A phenylalanine in a loop was the only aromatic residue at the chosen site on the UPF0178 protein HMPREF1015_00302 from Bacillus. The rest of the site was mostly helical, mixing aliphatic side chains with polar and charged ones. The starting design was a 63-residue minibinder with three helices. All structures and binding effects described here were predicted by computation, and none was measured.

Target sequence: MNIFVDADSCPVKKEIISLANEYDLNVFFVASYKHQPSEEIGGIWKYVDSHFQAVDLFIVNHLQKGDLLITQDIGLASLATSKGGYAFSPRGNQYSESEMAYILDIRHLQAKARRSGRFEKGARPFTDADRKQFLKKVRRFLSKYEG

Starting binder sequence: MRELTPEEAQARRDMLRIVAEQGKKQSREAVRILLLIYLRRMLKRGLDPEMMQEILEEAERRL

Computed backbone of the complex, before any changes:
Amino acid sequence: MNIFVDADSCPVKKEIISLANEYDLNVFFVASYKHQPSEEIGGIWKYVDSHFQAVDLFIVNHLQKGDLLITQDIGLASLATSKGGYAFSPRGNQYSESEMAYILDIRHLQAKARRSGRFEKGARPFTDADRKQFLKKVRRFLSKYEG
Amino acid sequence: MRELTPEEAQARRDMLRIVAEQGKKQSREAVRILLLIYLRRMLKRGLDPEMMQEILEEAERRL
């Protein structure tokens, strides 16, 4: 198992490294060049161009069956699970297949656009409690995978 | 079919490029998900939903 991270919007990079070290796993942070970190975090960094879908294309071409993806993007999570991988949000929730199918349903997407509604609500602030939940839930998952 | 705006024409080129570059490398399901991710982003930018559906259907026919 390798861990892939959609790094441009990931608030739990240090937590991911801690878990990866605990389970002796490689971590690939996938980022656009314009979002390079100002401090050293660890892991293997793969920089992609800022053009459309560069992160998505990197994931589809490199993520393998049994790999883990950390992302806030449910579409990218759906891509990972379609390849036989696993996907978690930075808040520690595993993406469900039914939830992913609903969000990517073309009729749902078109209906939402026609209402002139926003596709996204503002996310609640990311807290230390969220970091602890991420560690707890993902560690629980990795313990089952190893055991 | 009406003439495409410059943004719609670019979206069409991008979706057809996804099919051309990934169609032999990936499952049909994975390519369809790539197209749906792109379409969702275009709808968020305010592109016309009916035109995006027509372009998606064209891209899916080439899978």

Each mutant carried one substitution and was compared with the incumbent, the best design up to that point.

The first mutant, Y to L at position 38, showed no departure from the incumbent in predicted affinity. In the binder's second helix, tyrosine had rested against target F52 and Q53, while leucine reached only F52. A hydrophobic neighbor for that ring seemed sufficient, even without aromaticity or a hydroxyl. Y38 stayed.

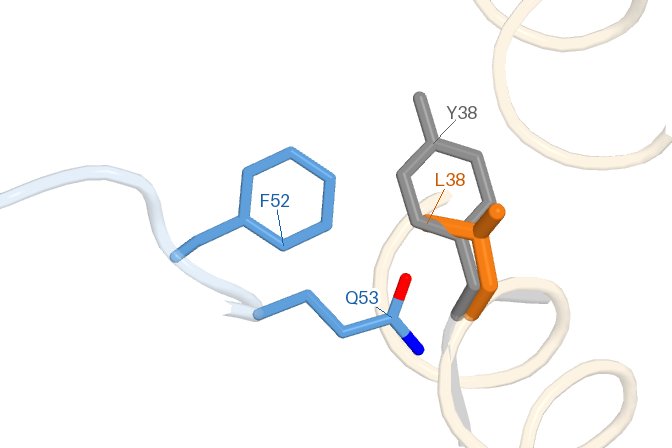
Y to L at binder position 38 beside target F52 and Q53, with the old side chain in gray, the new one in orange and target residues in blue. Dashes in these pictures mark polar contacts in a single prediction; the text follows the consensus of the predictions, so the two can differ.

Assessed next was I to W at position 18, which was predicted to underperform the incumbent by a wide margin. Isoleucine, in the binder's first helix, had leaned on target F52. The tryptophan mutant could not be placed reliably on the target, so its contacts were unknown, though the large indole may have lacked room. It was discarded.

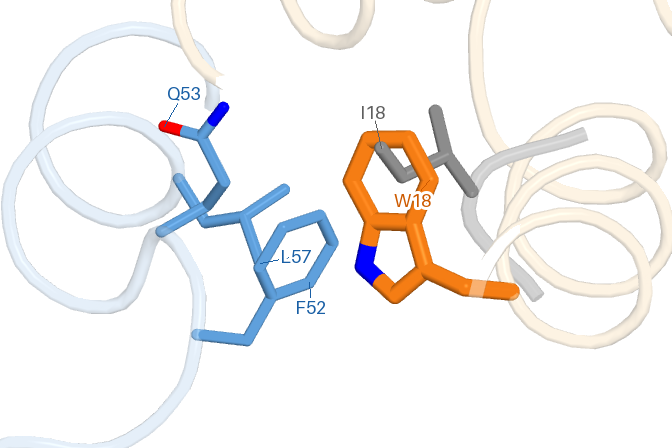
I to W at binder position 18, with target F52, Q53 and L57.

With A to P at position 30, the binder outperformed the incumbent in predicted binding. Alanine had only grazed target V60, L79 and S82, whereas proline settled against target S82 and K83. Proline is often tolerated near the start of a helix, as here in the second, and its ring may have added contact while stiffening the backbone. This mutant became the incumbent.

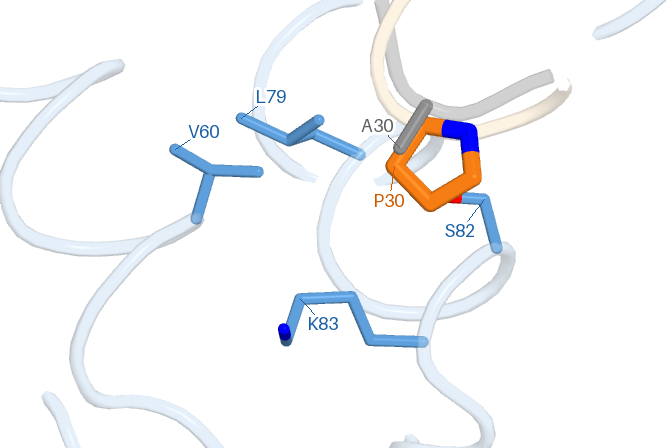
A to P at binder position 30, with target V60, L79, S82 and K83.

Predicted affinity for L to I at position 39 was an improvement over the incumbent. Both isomers lay against target I106 from the second helix. Elsewhere, binder R41 lost its salt bridge to target D56, and binder L43 lost contact with target F119. The contacts did not explain the gain, but I39 was carried forward alongside P30.

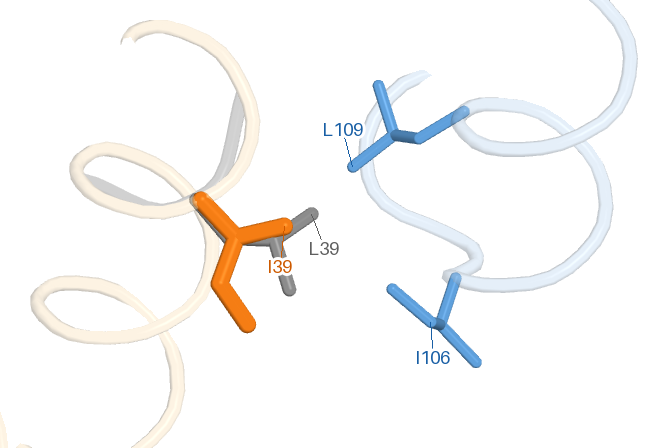
L to I at binder position 39, with target I106 and L109.

When L to S at position 34 was assessed, its computed binding fell far below the incumbent's. From the second helix, leucine had nestled among target D56, L57, V60 and L79, with its backbone hydrogen-bonded to target Q53. No dependable bound arrangement emerged for serine. A small polar side chain probably left this largely hydrophobic hollow unfilled, and L34 was kept.

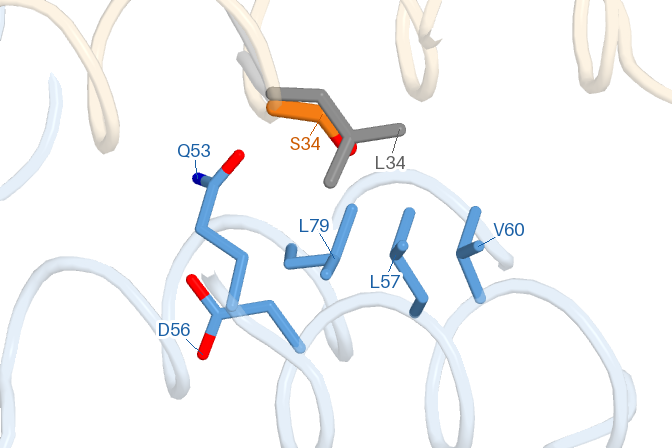
L to S at binder position 34, with target Q53, D56, L57, V60 and L79.

With I to L at position 37 in place, the binder was predicted to outperform the incumbent. Isoleucine, midway along the second helix, had touched target D56 and G75. Leucine held both and also reached target L104. Branching one carbon farther from the backbone may have brought its methyl groups within range of that extra hydrophobic partner. L37 joined P30 and I39 in the incumbent.

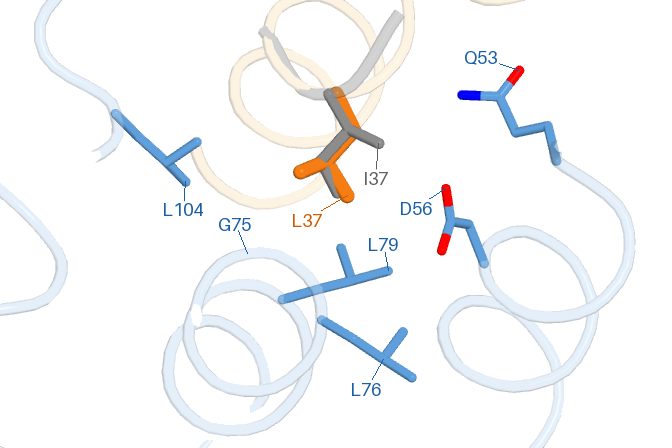
I to L at binder position 37, with target Q53, D56, G75, L76, L79 and L104.

For L to F at position 56, predicted affinity was essentially unchanged. Leucine in the binder's third helix had merely brushed target I106, and phenylalanine made fuller contact. Binder Q53 gained contact and a hydrogen bond with target Q110, while binder Q22 lost its hydrogen bond to target N61. These shifts brought no evident net benefit, so the binder retained L56.

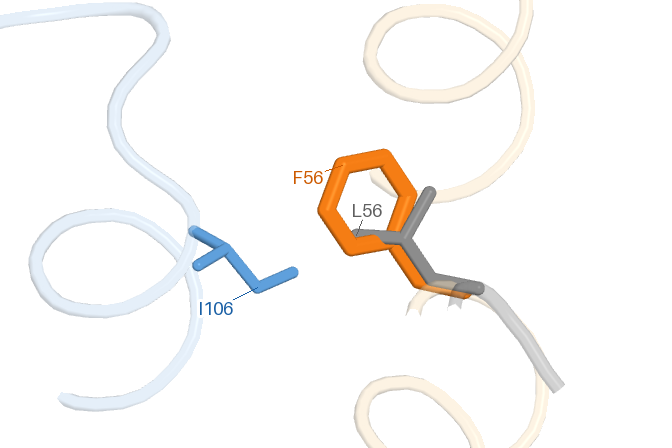
L to F at binder position 56, with target I106.

Assessment of L to E at position 36 put the mutant far behind the incumbent in modelled binding. Leucine in the second helix had covered target L104 and I106. Glutamate found no lasting partner, and neighboring binder L37 lost contact with target D56. A carboxylate is costly to strip of water, and these two aliphatic residues presumably offered nothing in return. The substitution was dropped.

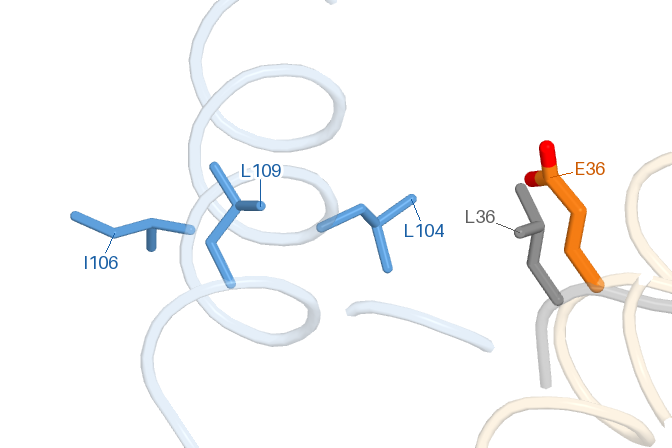
L to E at binder position 36, with target L104, I106 and L109.

Carrying I to S at position 39, the binder underperformed the incumbent in the predictions. Isoleucine by then touched target I106 only lightly, and serine made no consistent contact. Binder L43 gained contact with target Q110, but binder L37 lost target D56 and binder R40 lost its salt bridge to target D73. Isoleucine's particular shape may have helped seat its neighbors, which could also account for its advantage over leucine. I39 remained.

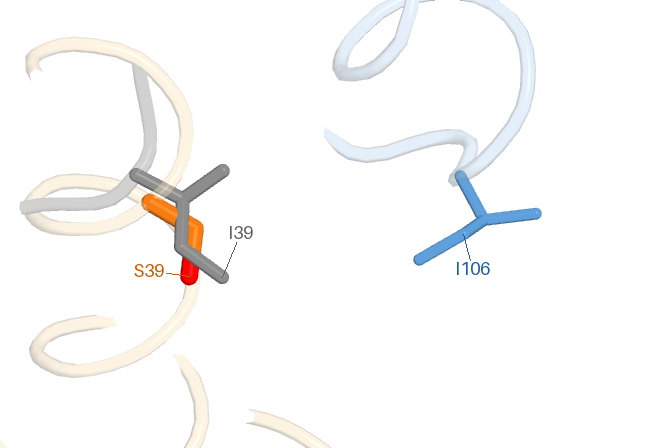
I to S at binder position 39, with target I106.

Predicted affinity for P to Y at position 30 declined steeply from the incumbent. Proline had fitted against target S82 and K83, but the tyrosine mutant yielded no trustworthy model of the complex. Since both alanine and proline had been accommodated, the bulky ring was plausibly too large for this spot. P30 stayed.

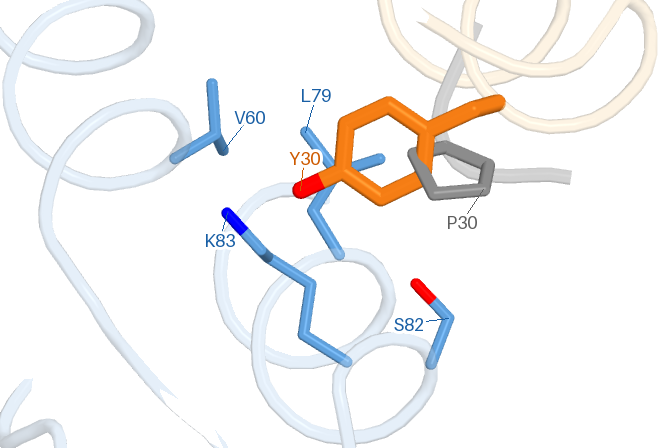
P to Y at binder position 30, with target V60, L79, S82 and K83.

Assessed with L to Y at position 34, the binder was expected to bind much more weakly than the incumbent. Tyrosine kept the backbone hydrogen bond to target Q53 and lay against target Q53, D56 and L57, but gave up leucine's contacts with target V60 and L79. Binder L37 picked up L79, while binder Q26 lost its hydrogen bond to target N61 and binder L36 lost target L104. Together with the serine result, this suggested a hollow suited to a medium aliphatic side chain. L34 was retained.

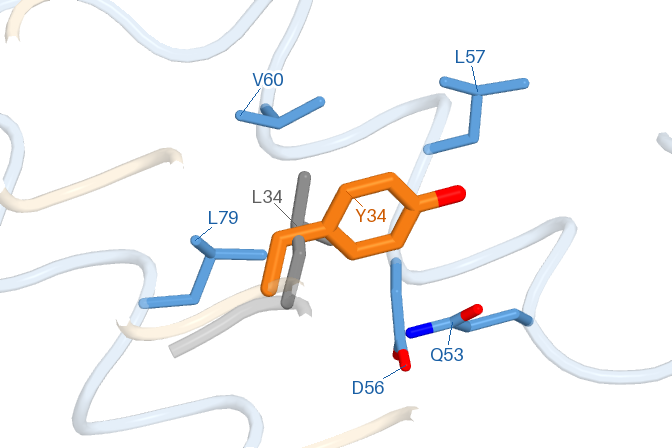
L to Y at binder position 34, with target Q53, D56, L57, V60 and L79.

With Y to D at position 38, predicted binding dropped well below the incumbent's. Tyrosine had rested on target F52, whereas aspartate touched target Q53 instead, and binder Q22 lost its hydrogen bond to target N61. Leucine had kept the F52 contact at no apparent cost, so the likely problem was replacing a hydrophobic neighbor of the ring with a short, charged one. The mutant was set aside.

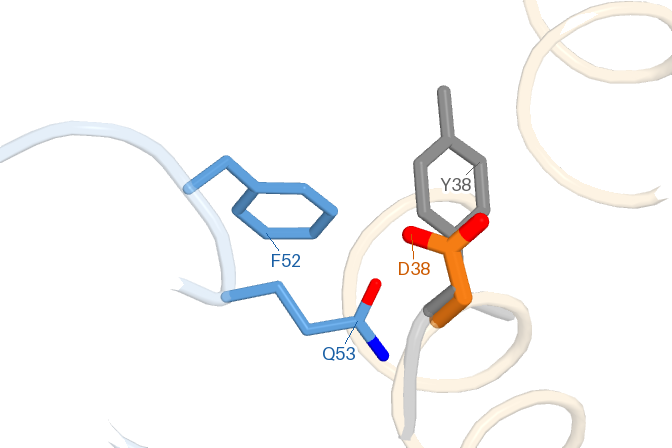
Y to D at binder position 38, with target F52 and Q53.

The affinity computed for L to F at position 36 was about level with the incumbent's. Phenylalanine covered target L104 and I106 as leucine had. Binder L37 gained contact with target I103, and the hydrogen bond from binder Q22 to target N61 disappeared. Given the glutamate result, this patch appeared to care more about hydrophobicity than exact shape. L36 stayed.

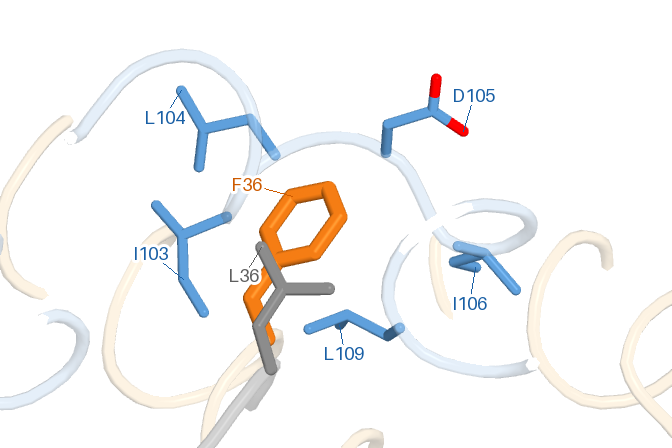
L to F at binder position 36, with target I103, L104, D105, I106 and L109.

On assessment, P to V at position 30 was predicted to underperform the incumbent. Valine kept proline's contact with target S82 but missed K83. Binder L37 also lost target D56, and binder R41 lost target F52. Valine is close to proline in size, so proline's lead over it, alanine and tyrosine probably reflected ring shape or backbone restraint as well as compactness. P30 was kept.

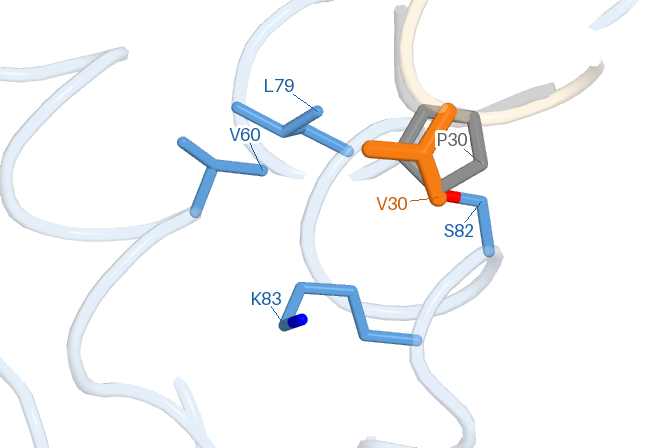
P to V at binder position 30, with target V60, L79, S82 and K83.

With I to V at position 18 in place, the binder roughly matched the incumbent's predicted affinity. Isoleucine now only skimmed target Q53, and valine did the same, while binder Q22 again lost its hydrogen bond to target N61. The position seemed to contribute little directly, tolerating a smaller side chain although it had not tolerated tryptophan. I18 remained.

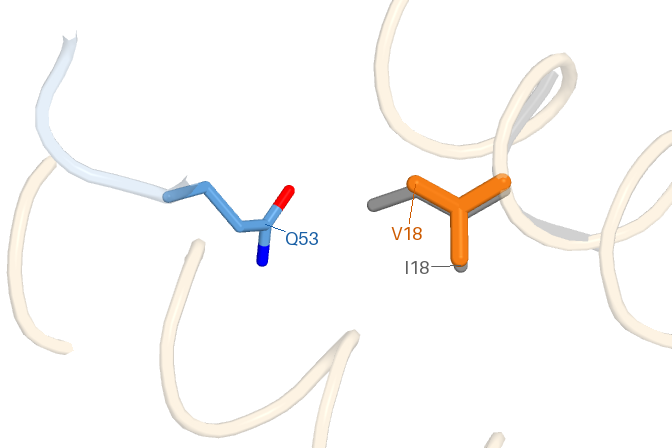
I to V at binder position 18, with target Q53.

Predicted affinity for Q to R at position 53 did not depart appreciably from the incumbent. Glutamine in the binder's third helix had touched target I106, and the longer arginine reached both I106 and target Q110. The added charge formed no salt bridge with the target, which may be why the extra reach made little difference. The binder kept Q53.

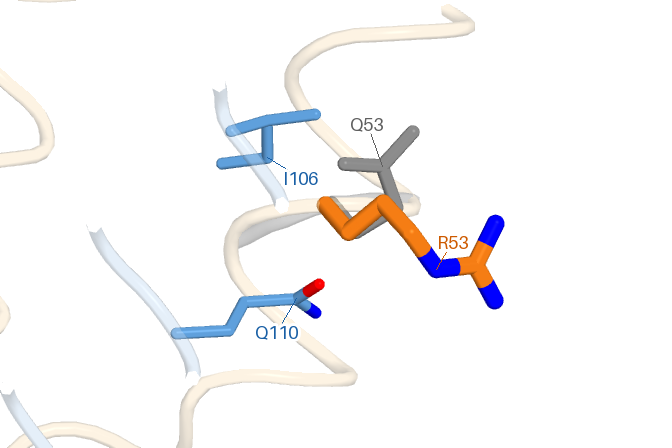
Q to R at binder position 53, with target I106 and Q110.

The best design overall combined A to P at position 30, I to L at position 37 and L to I at position 39. It was predicted to bind far better than the starting design, and its interface was modelled with confidence.

Final binder sequence: MRELTPEEAQARRDMLRIVAEQGKKQSREPVRILLLLYIRRMLKRGLDPEMMQEILEEAERRL

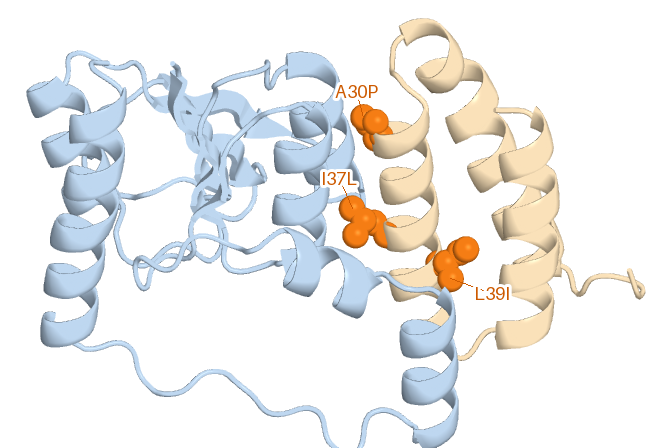
The whole final complex, with the target in pale blue, the binder in pale orange and side chains that differ from the start as orange spheres.

For this target, the predictions favored an interface carried by well-fitted hydrophobic side chains on the binder's second helix. They called for leucine at binder position 34, among target D56, L57, V60 and L79, and leucine or phenylalanine at 36, over target L104 and I106. Tyrosine or leucine served at binder position 38, against target F52. Finer preferences were for proline at binder position 30 beside target S82 and K83, leucine at 37 reaching target L104, and isoleucine at 39 near target I106.

Polar contacts surrounded this core in the final model, including binder Q26 with target N61 and K83, binder R40 with target D73, and binder E50 with target R114, though none of these binder residues was substituted. Extra contact from binder positions 53 and 56 brought no clear predicted gain. The predictions argued most strongly against acidic residues at binder positions 36 and 38, serine at 34, and large aromatic side chains at 18, 30 and 34, and less strongly against serine at 39 and valine at 30.